Designing a nanobody against a Leptospira YCII-related domain-containing protein

The target, a YCII-related domain-containing protein from Leptospira (possibly a single domain of it): MMKKYLFLSVGFEKPTQEIMQAWGKWFSSIKDRLADSGGHFAIGREVTRKGTIQLPLDLNSITGYIIVNAENMDQAEEIARNCPIITSLKIFEIMSAKG

The starting nanobody, numbered sequentially along its chain: QVQLVESGGGLVQAGDSLRVSCAGSGFTFSRYTLGWFRQAPGKEREFVASILPDGDTFYADSVRGRFTISRDNAESMMYLQMNSLKPEDTAVYYCAASRNPYLNVFDDDSNSYWGQGTQVTVSS

Folding the sequences together gives this model.
């Protein structure tokens, strides 16, 4: 039974030719698993009880997302294994309302 | 409001050169990563080349060494010089603009603008 997993990319760096090619190959390799091909975040703010904070764009920033279909977390990690991450890739299972 | 308009496509023979252009309006051209993509009949759109605001360039392996991307921020123009054209280069060529420096990776339509395309046909 397929579940949905949110991948959050962490980190921003100026790209190189090698990393751009590696990302392109990785997306091609997982294309049939994509539930949402995702996006890159432009402007970010964090709204808190004390006010609003402008989010930075650096090596620790969440910079994008995709959603994949996988049977379980172990398979989601396998999908992520060759991802040419900048800092990290955070993986969350999207919970079903029945679950 | 935002427009990207390609021009310069046409019919050429294998081995010929061709230059396609993209005119941008309605946004601050110099602050955007610009790119070329192409789509052949029955195939998915594929990345060709991109150029960052600072001038750094990136190419798909299939075109590296033959194609050159460039930009003229003063005229709000982007160019693709295509040399040593092959029949496999036949496609509709699209220009794109994004604030995302990873244009070929995180292709988020909400952050990207696209032209309508120009046909390039390379006969053998």
């Amino acid at each position: 039974m397929m579940k949905k997993y949110l991948f959050l990319s962490v980190g921003f760096e100026k790209p190189t030719q090698e990393i751009m090619q590696a990302w392109g190959k990785w997306f091609s390799s997982i294309k049939d698993r994509l539930a949402d091909s995702g996006g890159h975040f432009a402007i970010g703010r964090e709204v808190t009880r004390k006010g609003t904070i402008q989010l930075p764009l650096d090596l620790n920033s969440i910079t994008g997302y995709i959603i994949v279909n996988a049977e379980n977390m172990d398979q989601a990690e396998e999908i992520a294994r060759n991802c040419p991450i900048i800092t990290s890739l955070k993986i969350f299972e999207i919970m079903s309302a029945k679950g | 409001q935002v427009q990207l308009v390609e021009s310069g496509g046409g019919l050429v023979q294998a081995g010929d050169s061709l230059r396609v252009s993209c005119a941008g309006s309605g946004f601050t051209f110099s602050r955007y990563t610009l790119g070329w993509f192409r789509q052949a009949p029955g195939k998915e759109r594929e990345f060709v080349a991109s150029i960052l605001p600072d001038g750094d360039t990136f190419y798909a392996d299939s075109v590296r060494g033959r194609f050159t991307i460039s930009r003229d921020n003063a005229e709000s123009m982007m160019y693709l010089q295509m040399n040593s054209l092959k029949p496999e280069d036949t496609a509709v060529y699209y220009c794109a603009a994004s604030r995302n420096p990873y244009l070929n990776v995180f292709d988020d339509d909400s952050n990207s603008y696209w032209g309508q395309g120009t046909q390039v046909t390379v006969s053998s």

All structures here are computed, and every verdict on binding comes from a score for the predicted interface, not from a measurement.

Candidate 1. Problem: What happens when F106L replaces an aromatic ring in the binder's CDR3 with a smaller, branched side chain? Solution: The modelled interface deteriorates, and the starting design remains the current lead. Phe106 lies against the target's Trp23, Phe27, Gly39 and His40, whereas the leucine variant cannot be placed with confidence. In this pose, the aromatic patch probably needs the broad face of a ring.

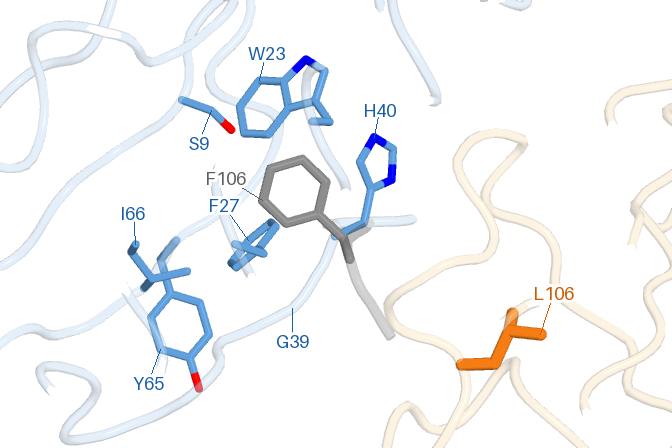
F106L laid onto the earlier pose, with the old side chain gray, the new one orange and target residues, including Trp23, Phe27 and His40, blue. Here and below, any dashes link polar atoms that lie close in one sampled model; the text counts only contacts that most of the models share.

Candidate 2. Problem: Does R99F, exchanging a positive charge in CDR3 for a hydrophobic ring, help? Solution: The candidate is inferior by the score. Arg99 only grazes the target's Ile43, yet with phenylalanine the model finds no reliable pose. So slight a contact does not explain the loss.

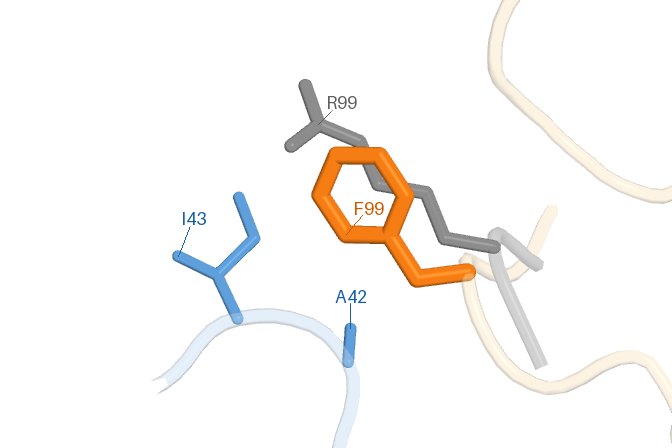
R99F beside the target's Ala42 and Ile43.

Candidate 3. Problem: How does F58V+N111R fare, shrinking a CDR2 side chain and adding a positive charge to CDR3? Solution: The modelled interface holds about level, and neither change is kept. Val58 touches the same target residues as Phe58: Pro15, Thr16, Gln17 and Met20. Arg111 hydrogen-bonds to the backbone of the target's Gly38, where Asn111 merely brushed His40. Other contacts come and go, including a lost bond from the binder's Tyr59 backbone to the target's Gln17, so gains and losses may cancel.

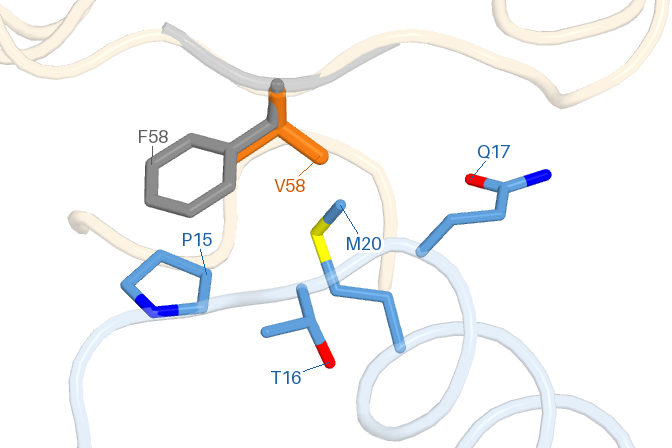
F58V with the target's Pro15, Thr16, Gln17 and Met20, the old binder laid onto the new pose.

Candidate 4. Problem: D108N removes a negative charge from CDR3 while nearly preserving shape; does it matter? Solution: By the model, this candidate is less likely to bind. Asp108 has only glancing contact with the target's Gly38 and Gly39, but the asparagine variant has no dependable placement. The charge may matter in a way these contacts do not reveal.

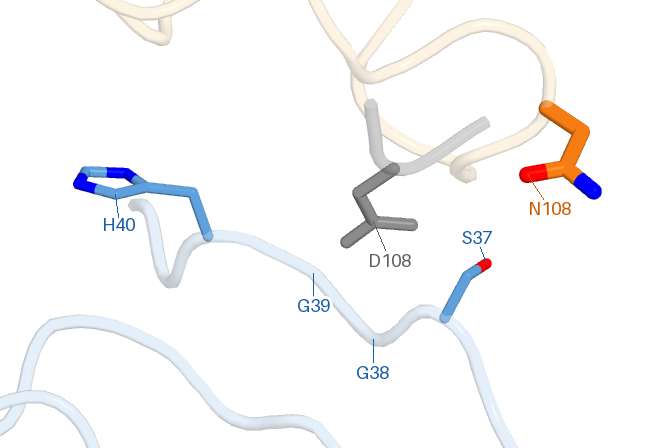
D108N laid onto the earlier pose, near the target's Ser37, Gly38, Gly39 and His40.

Candidate 5. Problem: What follows when P101G turns a rigid CDR3 proline into flexible glycine? Solution: The modelled interface deteriorates sharply. Pro101 rests against the target's Phe12 and Pro15, and with glycine the pose becomes uncertain. Losing the side chain plausibly leaves this nonpolar surface uncovered, and may also loosen the loop.

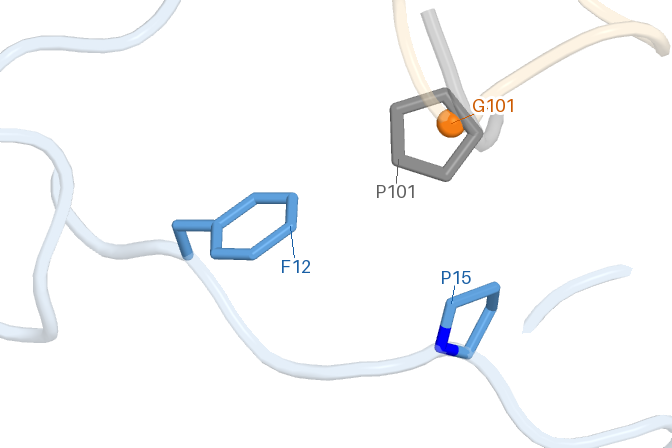
P101G beside the target's Phe12 and Pro15.

Candidate 6. Problem: What does P101W+V105G do, adding a large ring at one CDR3 position and removing the side chain at another? Solution: The modelled interface improves, and this becomes the current lead. The binder shifts its pose. Trp101 keeps proline's contacts with the target's Phe12 and Pro15, and adds packing and a backbone hydrogen bond to His40. Val105 lay against the target's Trp23 and Phe27, while Gly105 bonds backbone to backbone with Ser28. The binder's Arg99 and Asn100 gain hydrogen bonds to the target backbone at His40 and Ser37, respectively, though its Tyr102 loses one at Glu13. The loop seems to fit more closely, but neither change can be credited alone.

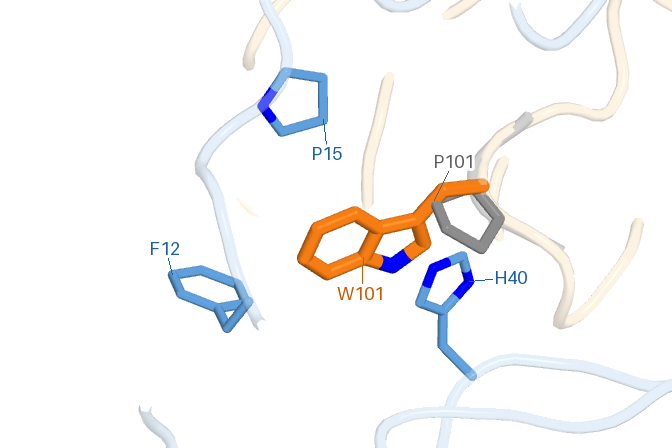
P101W with the target's Phe12, Pro15 and His40, the old binder laid onto the new pose.

Candidate 7. Problem: How does the new lead respond to D108L, which makes an acidic CDR3 position hydrophobic? Solution: The result is far inferior by the score. Asp108 has no stable target contact in this pose, yet the leucine variant cannot be confidently positioned. Since asparagine also did poorly, aspartate may support the loop's shape, although the contacts offer no explanation.

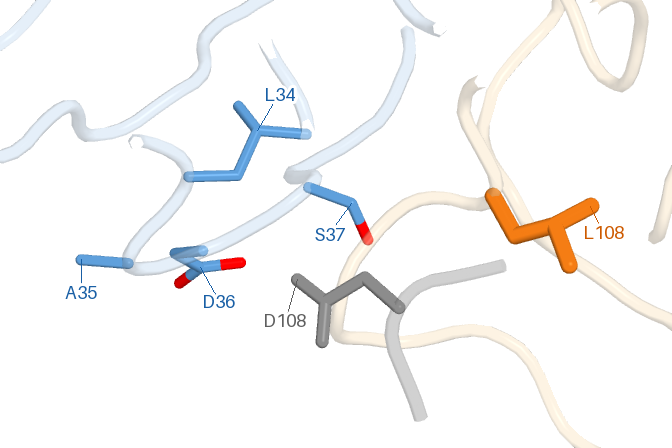
D108L laid onto the earlier pose, near the target's Leu34, Ala35, Asp36 and Ser37.

Candidate 8. Problem: What comes of L52F+R99G, enlarging a CDR2 side chain and deleting one in CDR3? Solution: Binding becomes much less likely, by the model. In the current lead, Leu52 touches the target's Pro15, and Arg99 pairs its backbone with that of the target's His40. The variant yields no trustworthy pose. Glycine could still make that bond, so added flexibility or crowding by Phe52 may be responsible; the two changes cannot be separated.

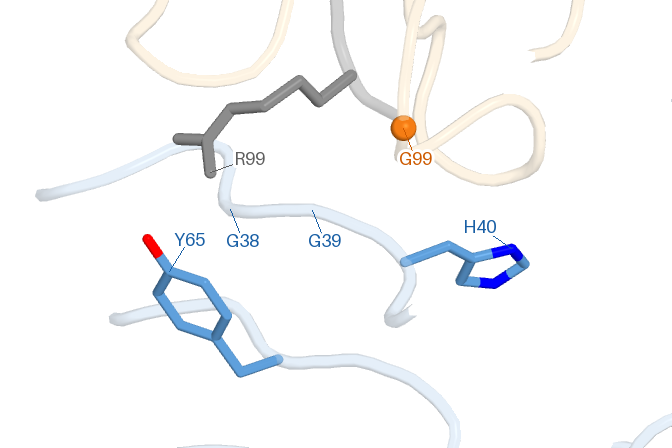
R99G near the target's Gly38, Gly39, His40 and Tyr65.

Candidate 9. Problem: Is N104D, turning a neutral CDR3 amide into an acid of similar size, an advantage? Solution: The modelled interface deteriorates greatly. Asn104 hydrogen-bonds to the backbone of the target's Met20, in a helix, and the aspartate variant has no convincing placement. Asparagine can donate a hydrogen bond to a backbone carbonyl and charged aspartate cannot, which is a likely reason.

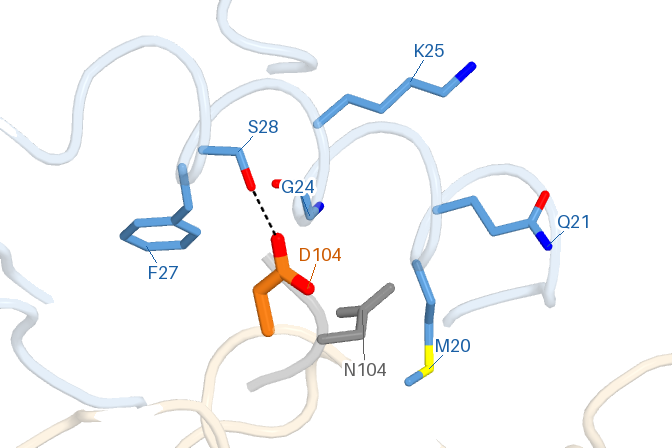
N104D with target residues including Met20, Gln21 and Gly24.

Candidate 10. Problem: What does the CDR3 change F106L do when made on the current lead? Solution: This time it is superior by the score and is carried forward. In the shifted pose, Phe106 contacts the target's Phe27 and Ser37, no longer Trp23 and His40, and Leu106 keeps both partners. Leucine may fit this different site more comfortably, though the unchanged contacts do not show why. A change rejected in one pose can be favored in another.

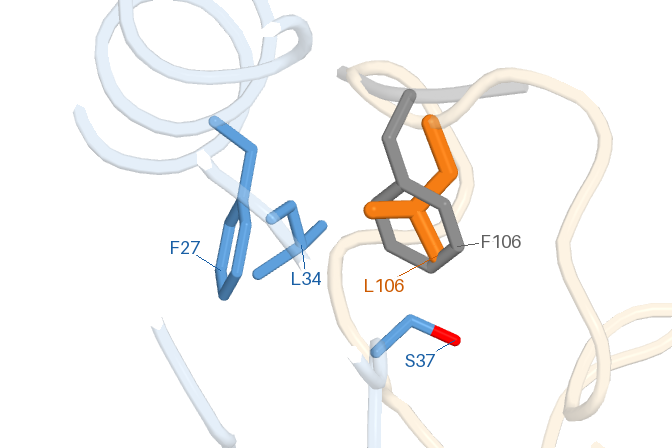
F106L beside the target's Phe27, Leu34 and Ser37.

Candidate 11. Problem: How does D107V fare, replacing a CDR3 acid with a small hydrophobic residue? Solution: The model rates it more likely to bind, making it the current lead. Asp107 formed a salt bridge with the target's Lys31, while Val107 has no lasting target contact. However, the binder's Arg99 gains a hydrogen bond to the target's Tyr65, and its Asn111 trades a bond to Asp36 for one to the target backbone at Ser37. The benefit may be indirect, through a better seated loop.

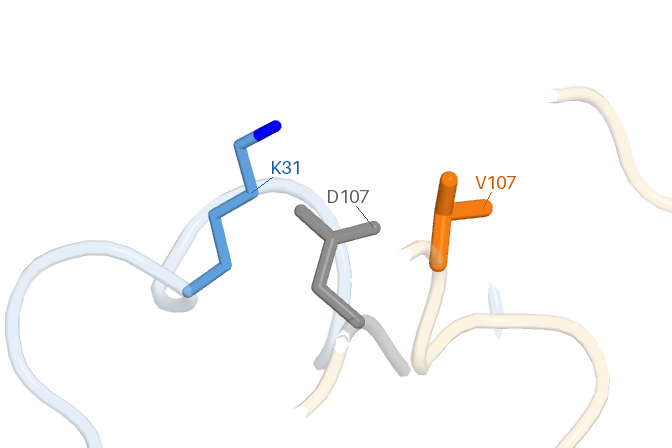
D107V near the target's Lys31.

Candidate 12. Problem: What if N104F puts an aromatic ring in place of the CDR3 amide? Solution: By the score, the candidate is far inferior. Phe104 lies against the target's Met20 and Gly24 but gives up the hydrogen bond to the Met20 backbone. The newly gained bonds to the target's Tyr65 and Ser37 also disappear. Nonpolar contact apparently cannot replace a small hydrogen-bond donor here.

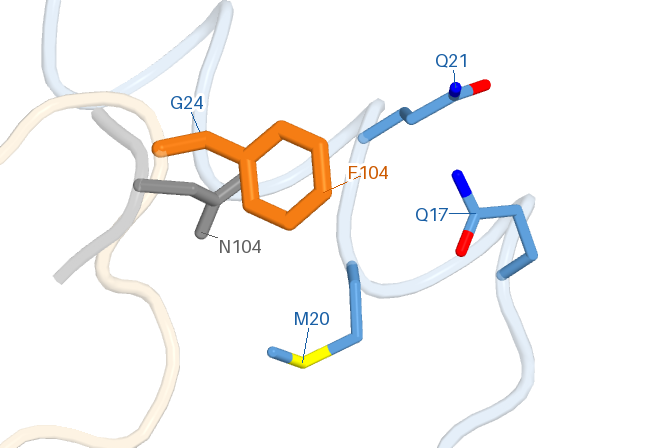
N104F with the target's Gln17, Met20, Gln21 and Gly24.

Candidate 13. Problem: Does D54V, swapping a CDR2 acid for a branched nonpolar residue, make a difference? Solution: The candidate is about as likely to bind, by the model, and is not adopted. Asp54's salt bridge to the target's Lys14 goes, as does the one from the binder's Asp56, and Val54 finds no regular partner. These charge pairs seem to contribute little, as is common when water can reach them.

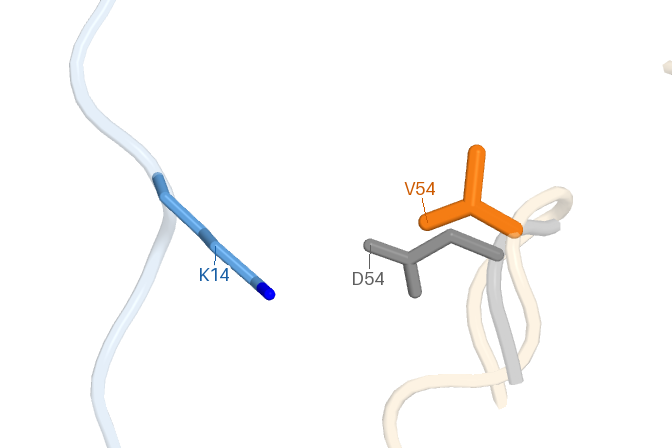
D54V near the target's Lys14.

Candidate 14. Problem: What about D54E, which keeps that CDR2 charge on a longer side chain? Solution: The score is essentially unchanged, and the current lead stands. Glu54 does not maintain the salt bridge to the target's Lys14 or any other steady contact. Preserving a charge does not guarantee preserving its interaction.

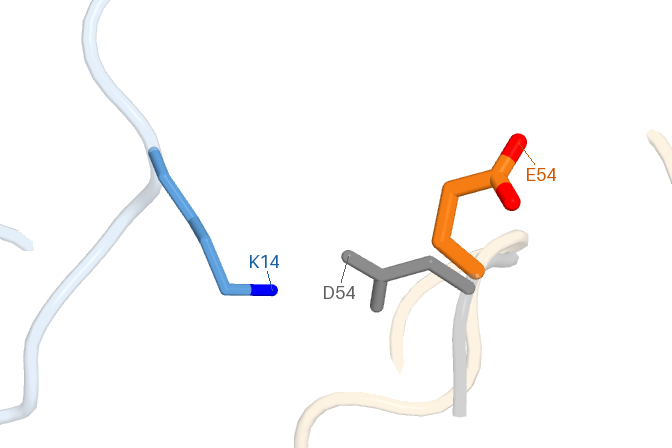
D54E near the target's Lys14.

Candidate 15. Problem: How do the CDR2 and CDR3 changes D54E+N104D behave together? Solution: The modelled interface deteriorates. Glu54 again lacks the bridge to the target's Lys14, and Asp104 only skims the target's Gln21 and Gly24, without asparagine's bond to Met20. Because D54E alone is neutral on this lead, N104D is the probable cause, consistent with a need for a donor.

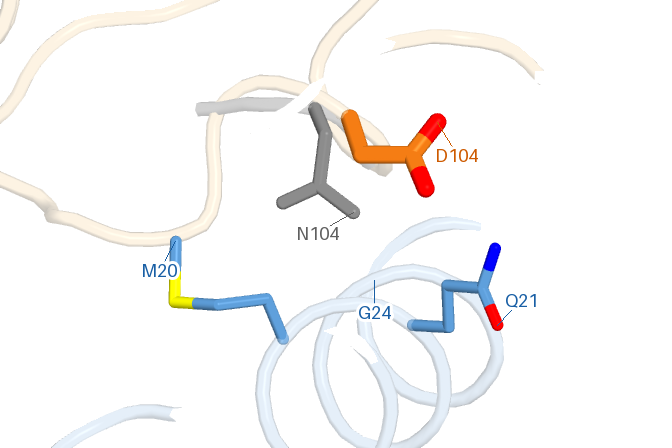
N104D beside the target's Met20, Gln21 and Gly24.

Candidate 16. Problem: What results from N111H, exchanging a CDR3 amide for a polar ring? Solution: It roughly ties with the current lead by the score and is set aside. Asn111 touches the target's Asp36 and bonds to the Ser37 backbone; His111 touches Ala35 and Asp36 and bonds to the Ala35 backbone. One hydrogen bond along this target loop appears to substitute for another.

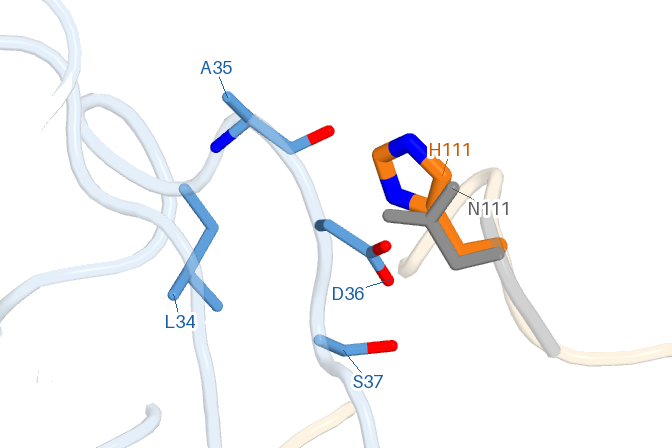
N111H with the target's Leu34, Ala35, Asp36 and Ser37.

Candidate 17. Problem: Does D54L, a bulkier hydrophobic residue in CDR2, alter the prediction? Solution: The modelled interface is about as good as before, so Asp54 stays. Leu54 loses the bridge to the target's Lys14 and makes no consistent contact. The binder's Leu52 gains contact with the target's Met20, while its Tyr59 loses the backbone bond to Gln17. Position 54 again looks tolerant.

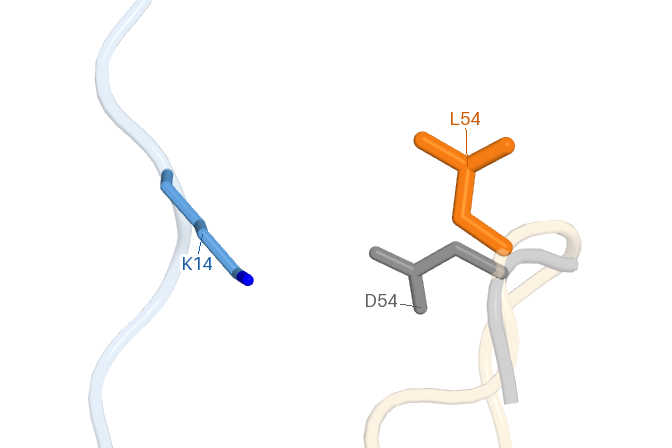
D54L near the target's Lys14.

Candidate 18. Problem: What is the effect of Y102I, from an aromatic to an aliphatic side chain in CDR3? Solution: The model finds it far less likely to bind. Ile102 reaches the same target residues as Tyr102: Met20, Trp23, Phe27 and His40. The binder's Leu52 and Asn100 lose their packing against the target's Pro15 and Phe27, respectively, although its Asp61 gains a bond to Gln21. A flat ring probably fills this aromatic site better; having the same neighbors does not mean having the same fit.

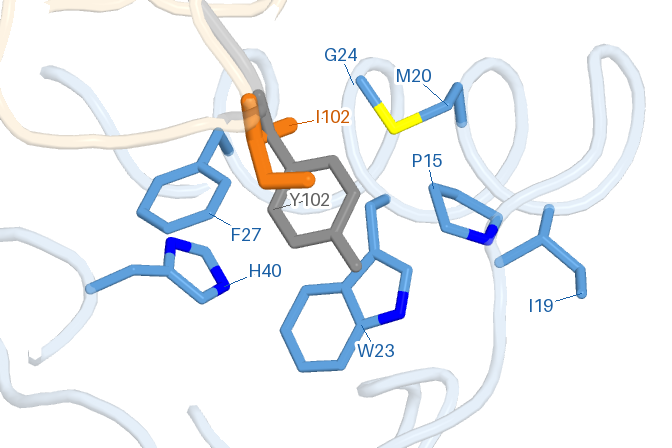
Y102I among target residues including Met20, Trp23, Phe27 and His40.

The best design overall is candidate 11, which carries P101W+V105G+F106L+D107V. It is far superior to the start by the score, and its interface is predicted with confidence.

Its sequence: QVQLVESGGGLVQAGDSLRVSCAGSGFTFSRYTLGWFRQAPGKEREFVASILPDGDTFYADSVRGRFTISRDNAESMMYLQMNSLKPEDTAVYYCAASRNWYLNGLVDDSNSYWGQGTQVTVSS

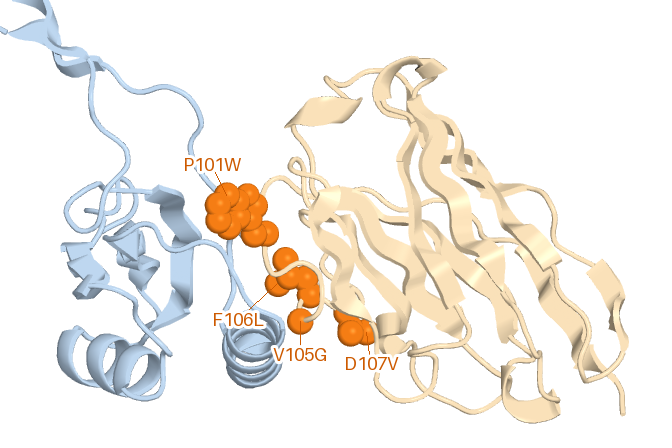
The whole final complex, with the target pale blue, the binder pale orange and the side chains that differ from the start as orange spheres.

The predictions favor a binder whose CDR3 covers the target's nonpolar and aromatic residues while hydrogen-bonding to its backbone. In the favored pose, Trp101 meets the target's Phe12, Pro15 and His40, and comes paired with Gly105. Position 102 appears to need an aromatic ring against the target's Met20, Trp23, Phe27 and His40, and position 104 a small neutral donor, asparagine, for the Met20 backbone. The binder's Arg99 and Asn100 add bonds along the target loop from Ser37 to His40. In this pose, leucine is preferred to phenylalanine at 106, and valine to aspartate at 107.

CDR2 supplies packing around the target's Pro15 through Leu52 and Phe58. The model tolerates every replacement tried at binder positions 54, 58 and 111, and appears to place little value on salt bridges to the target's Lys14. It disfavors glycine at 101, isoleucine at 102, an acid or a bulky ring at 104, and the variants that replace Arg99 or Asp108, even though Asp108 has no steady contact with the target.